# Side-chain choices in a minibinder against a DUF5615 protein

The target is a bacterial DUF5615 domain-containing protein.

Target sequence: MKLLLDENLSRRIIPQILDAYPDSSQIALLGMDSANDRQVWAYAQQNGYMLVTQDSDFNEMSVLYGHPPKVIWLKCGNQPKQMMRAIPP

Starting minibinder sequence: MRELRREIQEIVANRKNMSKREALNNIIYLLSEAKKYGFAQRVIKATEKLKKPFAKLLGSKGPDAKRDHQEALLVVAIMMLAEMAERQ

The predicted pose of the binder on its target:
Amino acid sequence: MKLLLDENLSRRIIPQILDAYPDSSQIALLGMDSANDRQVWAYAQQNGYMLVTQDSDFNEMSVLYGHPPKVIWLKCGNQPKQMMRAIPP
Amino acid sequence: MRELRREIQEIVANRKNMSKREALNNIIYLLSEAKKYGFAQRVIKATEKLKKPFAKLLGSKGPDAKRDHQEALLVVAIMMLAEMAERQ
């Protein structure tokens, strides 16, 4: 399995995960920083990536369309309020 | 496993409020949990590699050191979440 990080995640992460997940990359490293969500989704699907994103839109696409690609949604944590509602599984 | 996934997401959500020591402590915690749940050896080894340099760097100062520890914690979280997603 290889990971594709969205452009909002630091590219510095990539060399730190290559031992566990070879061939992983990030949107900007692939030259896809102007690609829309649908293009990124299709690329990940066609090339066997798991998407790692902070954007709820990719998680919503995963719910609607299923996998592949599998999506890891990293929920934003810099909100001023406590997260008191259950986080979905 | 669902409880661990939820804990990882909470750690990620709160990471920017963590000190260097808190971020390292969470890396150590997640490594222990990865071993307990039998995560792939490549994930465990990569996490141990990340833990070693950042344990030595606890004495470093400045905003880059804090950011680097928080980022290493994010890296560990991503690897563990990916392992969980791969199993499902």
């Amino acid at each position: 399995m290889k990971l594709l990080l969205d452009e909002n995640l630091s590219r510095r992460i990539i060399p730190q995960i290559l031992d566990a997940y070879p061939d992983s990359s990030q949107i900007a490293l692939l030259g896809m920083d102007s690609a829309n969500d649908r293009q990124v989704w299709a690329y990940a699907q066609q090339n066997g990536y798991m998407l790692v994103t902070q954007d709820s839109d990719f998680n919503e696409m995963s719910v609607l369309y299923g996998h592949p690609p599998k999506v890891i949604w990293l929920k934003c944590g810099n909100q001023p309020k406590q997260m008191m509602r259950a986080i979905p599984p | 496993m669902r409880e661990l996934r939820r804990e990882i997401q909470e750690i990620v959500a709160n990471r920017k409020n963590m000190s260097k020591r808190e971020a390292l402590n969470n890396i150590i915690y997640l490594l222990s949990e990865a071993k307990k749940y039998g995560f792939a050896q490549r994930v465990i080894k990569a996490t141990e590699k990340l833990k070693k340099p950042f344990a030595k760097l606890l004495g470093s100062k400045g905003p880059d050191a804090k950011r680097d520890h928080q980022e290493a914690l994010l890296v560990v979280a991503i690897m563990m979440l990916a392992e969980m997603a791969e199993r499902q």

Every statement about binding here rests on assessing predicted structures, so structures and outcomes alike are computed rather than measured.

## Helix 4 and its neighbors

The first variant, with glutamine in place of the binder's Asp68, is predicted to bind about as well as the starting design. On helix 4, Asp68 forms a salt bridge with target Arg12, whereas the neutral glutamine finds no lasting partner. That charge pair appears dispensable, and the starting design remains the running best.

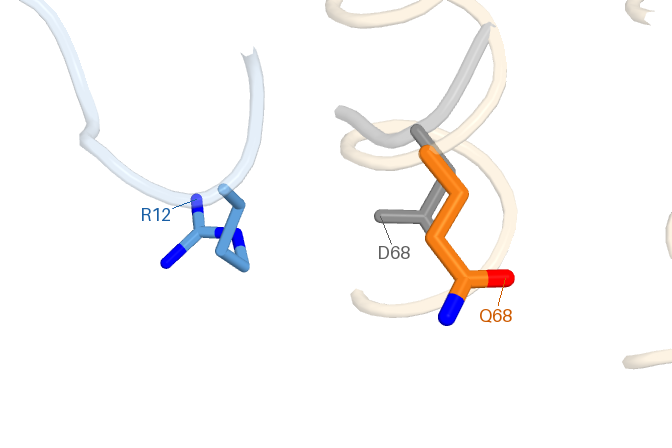
Glutamine in place of Asp68 near target Arg12, with the old side chain gray, the new one orange and target residues blue. Here and below, any dashes link polar atoms that lie close in one sampled model; the text follows the consensus of the predictions, so the two can differ.

Glutamine in place of Ile78 is predicted to weaken binding greatly. The isoleucine, also on helix 4, rests against target Val52 and Leu74, and the variant cannot be placed reliably on the target. The likely problem is a polar amide facing a hydrophobic surface that cannot satisfy its hydrogen bonds.

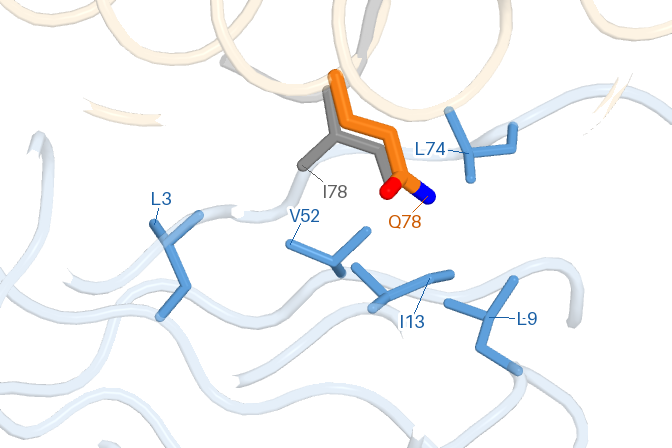
Glutamine in place of Ile78, overlaid on the earlier design's pose, among target Leu3, Ile13, Val52 and Leu74.

With lysine in place of Arg42 and isoleucine in place of Val43, both on helix 3, the design is predicted to bind worse. Lysine keeps arginine's contact with target Ala20 and adds Tyr21, while isoleucine loses valine's faint touch on that tyrosine. Binder Ala13 also meets target Lys75. These small shifts do not explain the decline.

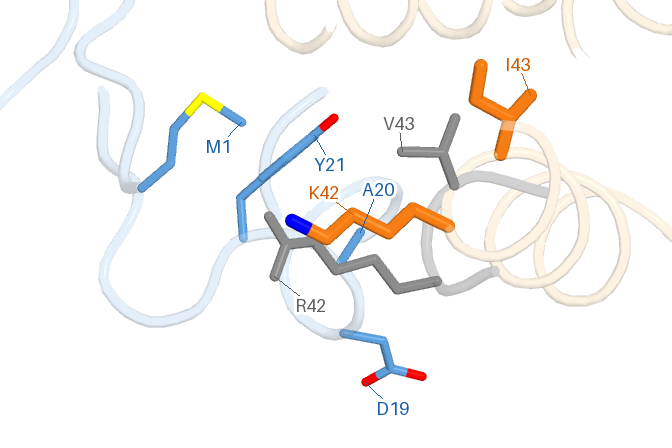
Lysine in place of Arg42 and isoleucine in place of Val43, beside target Ala20 and Tyr21.

Alanine in place of Val75 is predicted to strengthen binding, and this variant becomes the running best. Valine touches target Ile13 and Gln16. Alanine keeps only Gln16, but binder Met79 now reaches target Ala20. A smaller side chain may let helix 4 settle more comfortably, even as that residue gives up a contact.

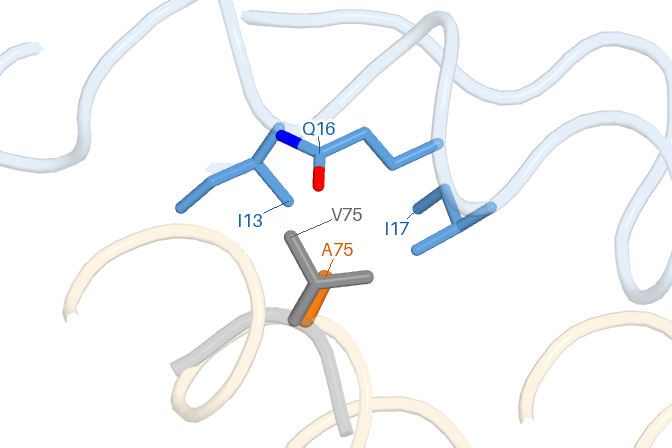
Alanine in place of Val75, facing target Ile13, Gln16 and Ile17.

Leucine in place of both Val43 and Ala82 is predicted to be severely damaging. In the running best, both residues lie against target Tyr21, and Ala82 also meets target Leu3. The variant has no dependable bound arrangement. Crowding at binder position 82 is plausible, although the effects of the two mutations cannot be separated.

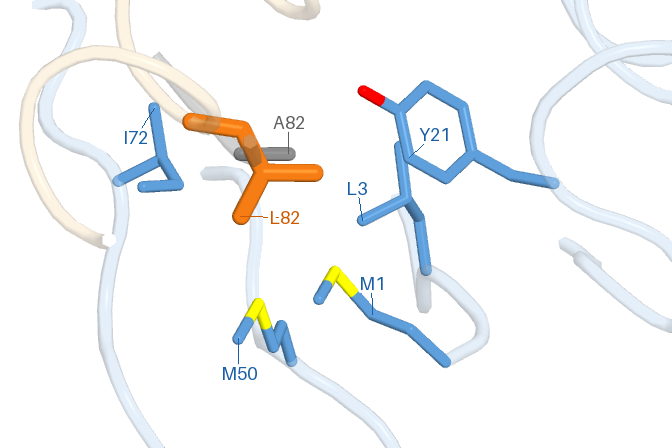
Leucine in place of Ala82, among target Leu3, Tyr21, Met50 and Ile72.

A variant with tyrosine in place of both Phe54 and Glu83 is predicted to bind better, and both mutations are carried forward. Phe54 has no stable target contact, whereas Tyr54, longer by a hydroxyl, grazes target Gln16. Binder position 83 keeps its backbone hydrogen bond to target Tyr21, which gains a hydrogen bond from binder Glu86 and loses contact with binder Val43. Either mutation could be responsible.

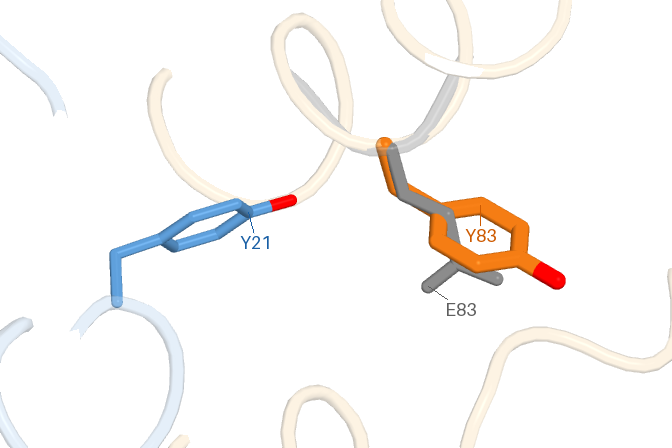
Tyrosine in place of Glu83, beside target Tyr21.

Tryptophan in place of Val12, together with valine in place of Ala82, is predicted to weaken binding sharply. On helix 1, tryptophan turns a glancing contact with target Leu74 into a full one. Binder Val82 retains target Leu3 and Tyr21 and adds Met50. However, binder Ile78 loses target Ile13, and binder Glu86 loses its hydrogen bond to Tyr21. Added bulk may be displacing more useful interactions.

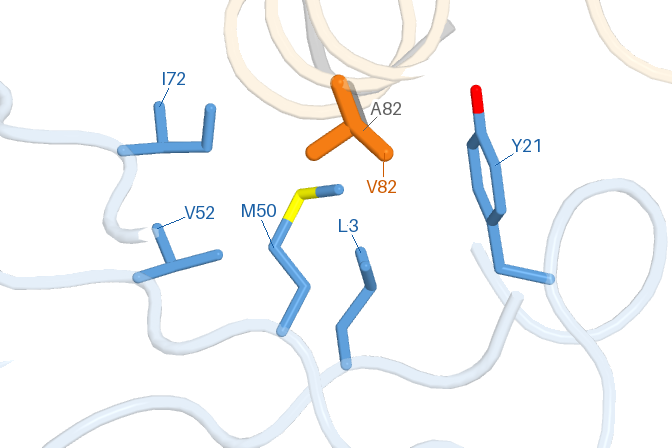
Valine in place of Ala82, among target Leu3, Tyr21, Met50 and Val52.

With tryptophan in place of both Glu71 and Ala75, the design is predicted to bind far worse. Glu71 makes a hydrogen bond to target Ser10 and a salt bridge with target Arg12, while Trp71 simply leans on Ser10 and Ile13. Binder Trp75 keeps target Gln16 and adds Ile13, and binder Glu86 again loses its hydrogen bond. Since alanine is favored over valine at position 75, a large ring there is a reasonable suspect.

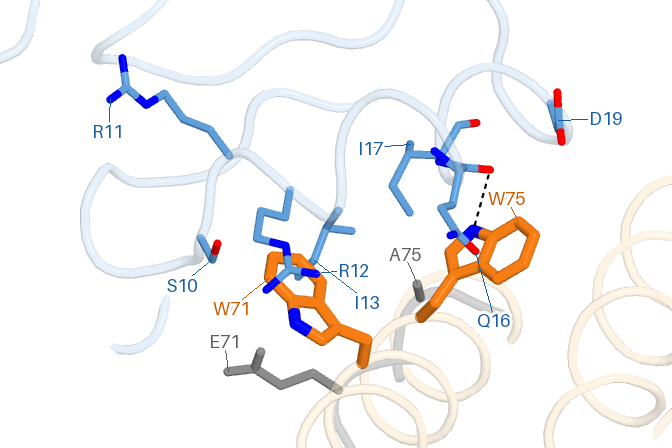
Tryptophan in place of Glu71 and Ala75, along target Ser10, Arg12, Ile13 and Gln16.

Combining lysine in place of Pro53 with phenylalanine in place of Leu81 is predicted to be advantageous, giving a new running best. Leu81 contacts target Ile72, and the broader aromatic ring spans both Ile72 and Leu74 of the target. Binder Val43 also regains target Tyr21. Neither residue at position 53 holds a target contact, but removing proline may steady helix 3, so the gain could come from either mutation.

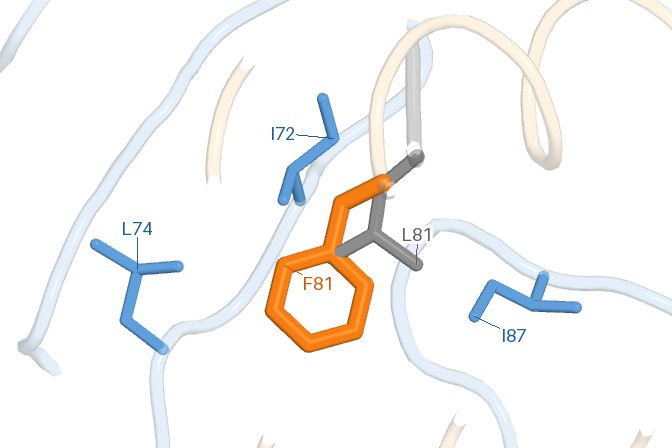
Phenylalanine in place of Leu81, near target Ile72, Leu74 and Ile87.

## Around target Gln16 and Ala20

On this background, the pairing of lysine in place of Arg42 and isoleucine in place of Val43 is predicted to be tolerated, leaving the running best unchanged. Like arginine, lysine lies against target Ala20 and hydrogen-bonds to its backbone. Isoleucine preserves valine's contact with target Tyr21. The same pair is unfavorable in the starting design, so even conservative mutations can depend on context.

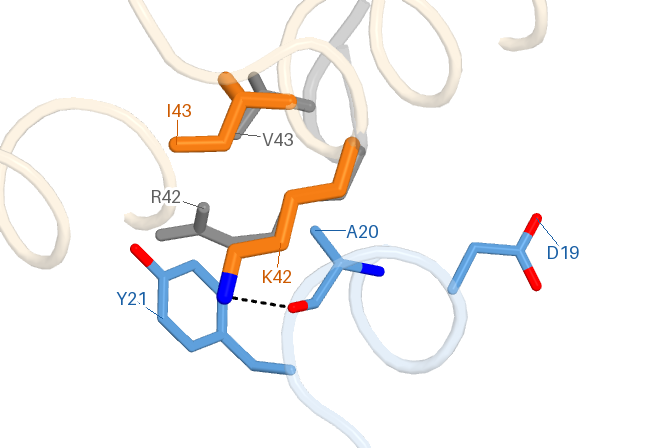
Lysine in place of Arg42 and isoleucine in place of Val43, near target Asp19, Ala20 and Tyr21.

Histidine in place of Ala72 is predicted to be highly damaging. Alanine only brushes target Gln16, whereas histidine hydrogen-bonds to it. Yet the hydrogen bond that binder Tyr54 makes to Gln16 in the running best disappears, as does the contact between binder Ala85 and target Met50. The larger side chain seems to gain its bond by disturbing the surrounding fit.

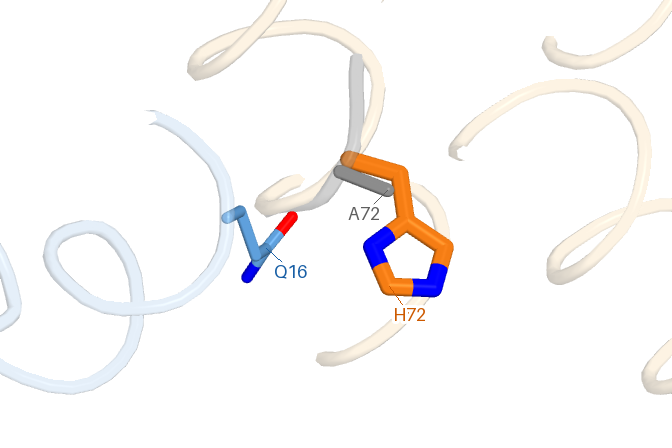
Histidine in place of Ala72, beside target Gln16.

Histidine in place of Leu50, with tyrosine in place of Ala72, is predicted to weaken binding greatly. His50 keeps leucine's contact with target Gln16 and adds a hydrogen bond to its backbone, while Tyr72 presses on the same glutamine. Binder Tyr54 and Ala85 suffer the same losses as in the previous variant, which suggests limited room at position 72.

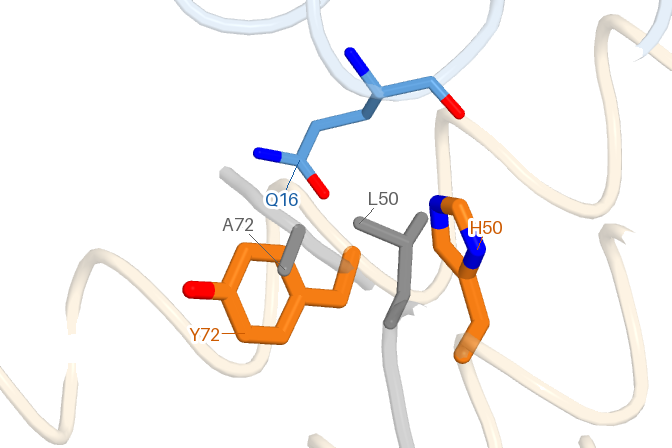
Histidine in place of Leu50 and tyrosine in place of Ala72, around target Gln16.

## The rim and the face of helix 4

Phenylalanine in place of Ala13 is predicted to leave binding about the same and is not kept. The alanine, on helix 1, sits against target Cys76. The ring instead skims target Gly77, Gln79 and Met84, apparently an even trade.

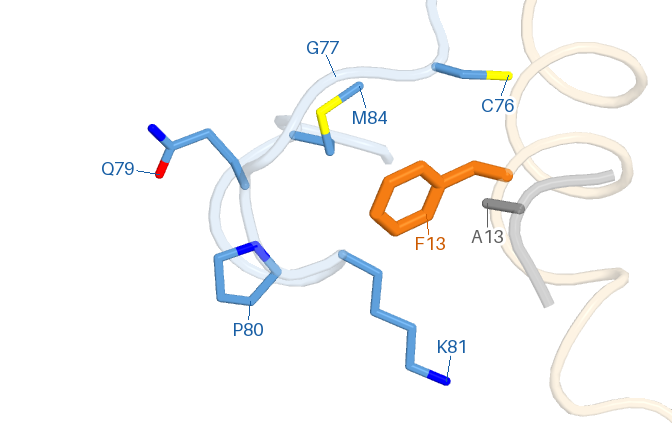
Phenylalanine in place of Ala13, near target Cys76, Gly77, Gln79 and Met84.

A variant with isoleucine in place of Ala72 and serine in place of Ala85 is predicted to bind worse. Ile72 still only grazes target Gln16, and Ser85 retains both the contact with target Met50 and the backbone hydrogen bond to target Lys70. Elsewhere, binder Tyr54 loses its bond to Gln16, and binder Glu86 no longer rests against target Tyr21. Either bulk at position 72 or a hydroxyl beside the hydrophobic methionine could be the cause.

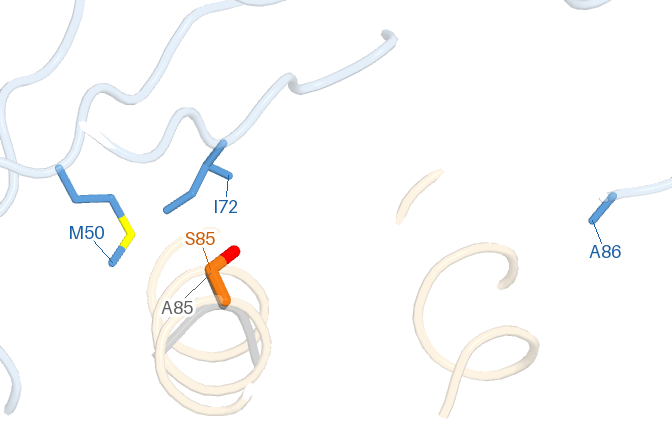
Serine in place of Ala85, near target Met50, Ile72 and Ala86.

Glutamine in place of Leu50, along with phenylalanine in place of Gln88, is predicted to weaken binding. Position 50 still meets target Gln16, and position 88 keeps a backbone hydrogen bond to target Lys70, which needs no particular side chain. The cost may be indirect, since the binder again loses Tyr54's hydrogen bond and Glu86's packing against target Tyr21.

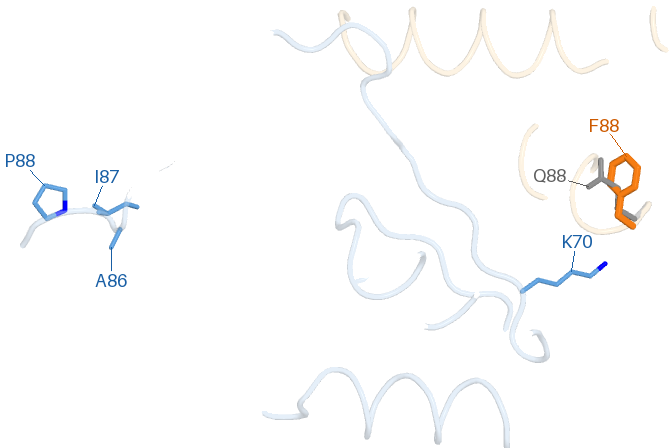
Phenylalanine in place of Gln88, near target Lys70, Ile87 and Pro88.

Methionine in place of Val43 and alanine in place of Glu86 are together predicted to be tolerated, but are not carried forward. Position 43 shifts from target Tyr21 to Ala20, against which binder Arg42 stops packing. Binder Ala86 keeps target Met1 but gives up glutamate's packing and hydrogen bond with Tyr21. Those interactions therefore look optional.

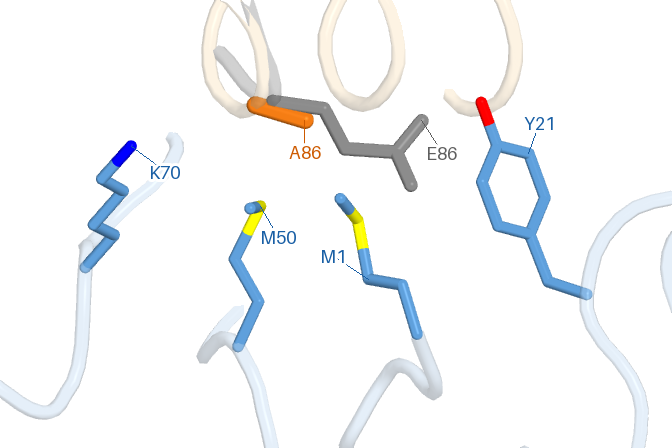
Alanine in place of Glu86, among target Met1, Tyr21, Met50 and Lys70.

With arginine in place of Glu71 and glycine in place of Ala82, the design is predicted to bind about equally well, so the running best stands. Arg71 gives up glutamate's bonds to target Ser10 and Arg12 and lies along Arg12 and Ile13, despite the like charges. Gly82 exchanges alanine's packing against target Leu3 and Tyr21 for light touches on Tyr21, Met50 and Ile72. The salt bridge seems inessential, although new packing, including binder Ala85 against target Ile72, may compensate.

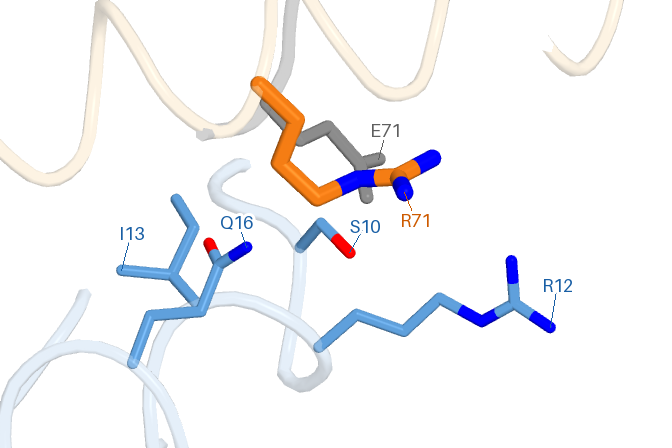
Arginine in place of Glu71, beside target Ser10, Arg12 and Ile13.

Valine in place of Arg42, combined with tryptophan in place of Ala82, is predicted to be severely damaging. Arg42 hydrogen-bonds to the backbone of target Ala20, which valine's side chain cannot do, and Ala82 fits against target Leu3 and Tyr21. No trustworthy complex emerges, so the new contacts are unknown, but the result again fits a shortage of space at position 82.

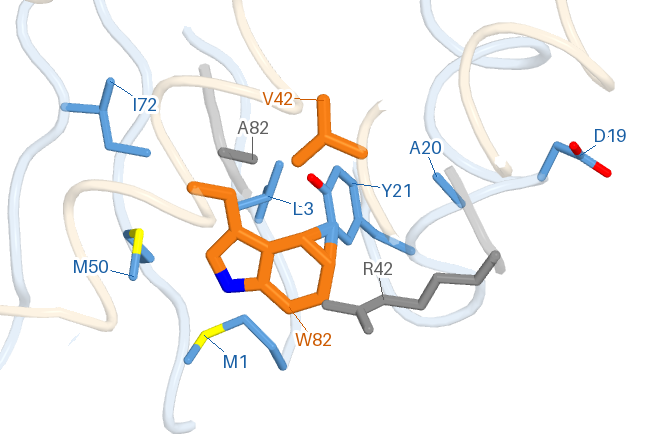
Tryptophan in place of Ala82 and valine in place of Arg42, near target Leu3, Ala20, Tyr21 and Met50.

Asparagine in place of Leu57 and leucine in place of Met79 are jointly predicted to be tolerated, without displacing the running best. Position 57 has no persistent target contact either way. Leu79 loses methionine's reach to target Ala20 but keeps Ile17, Tyr21 and the backbone hydrogen bond to Tyr21, so another hydrophobic side chain apparently suffices.

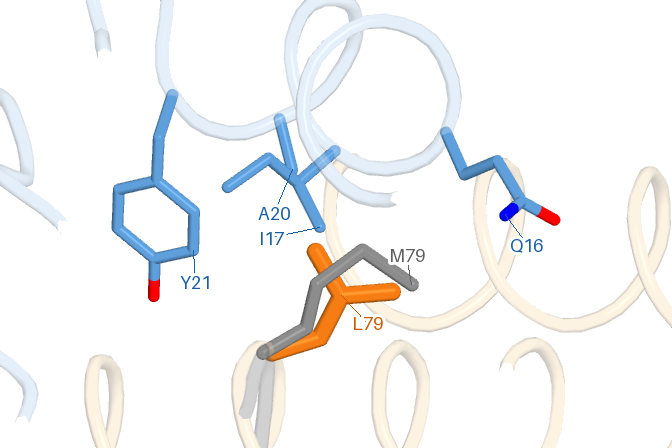
Leucine in place of Met79, facing target Ile17, Ala20 and Tyr21.

## The interface as a whole

The best design overall is predicted to bind far better than the start. It carries lysine in place of Pro53, tyrosine in place of Phe54 and Glu83, alanine in place of Val75, and phenylalanine in place of Leu81.

Final sequence: MRELRREIQEIVANRKNMSKREALNNIIYLLSEAKKYGFAQRVIKATEKLKKKYAKLLGSKGPDAKRDHQEALLAVAIMMFAYMAERQ

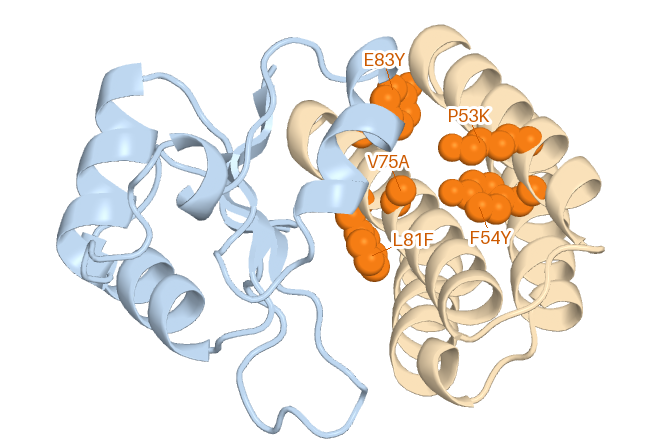
The final complex, with the target pale blue, the binder pale orange and side chains that differ from the start as orange spheres.

The predictions favor a binder whose helix 4 presents a hydrophobic face. Binder Ile78 covers target Ile13, Val52 and Leu74, and polar glutamine there is strongly disfavored. Methionine or leucine suits position 79, against target Ile17 and Tyr21. Phenylalanine at 81 spans target Ile72 and Leu74, though its benefit is seen only alongside lysine at 53.

Around these anchors, the predictions favor small residues: alanine at binder positions 72 and 75, and alanine or glycine at 82. Every variant that enlarges one of these alanines is predicted to bind worse, although most carry a second mutation.

At the edges, the favored design hydrogen-bonds to the target backbone through Gln9 and Arg42, pairs Lys49 with target Asp19, and holds target Gln16 with Leu50 and Tyr54. Salt bridges to target Arg12 appear more negotiable. Above all, the predictions argue against adding bulk for an extra contact where helix 4 already lies close to the target.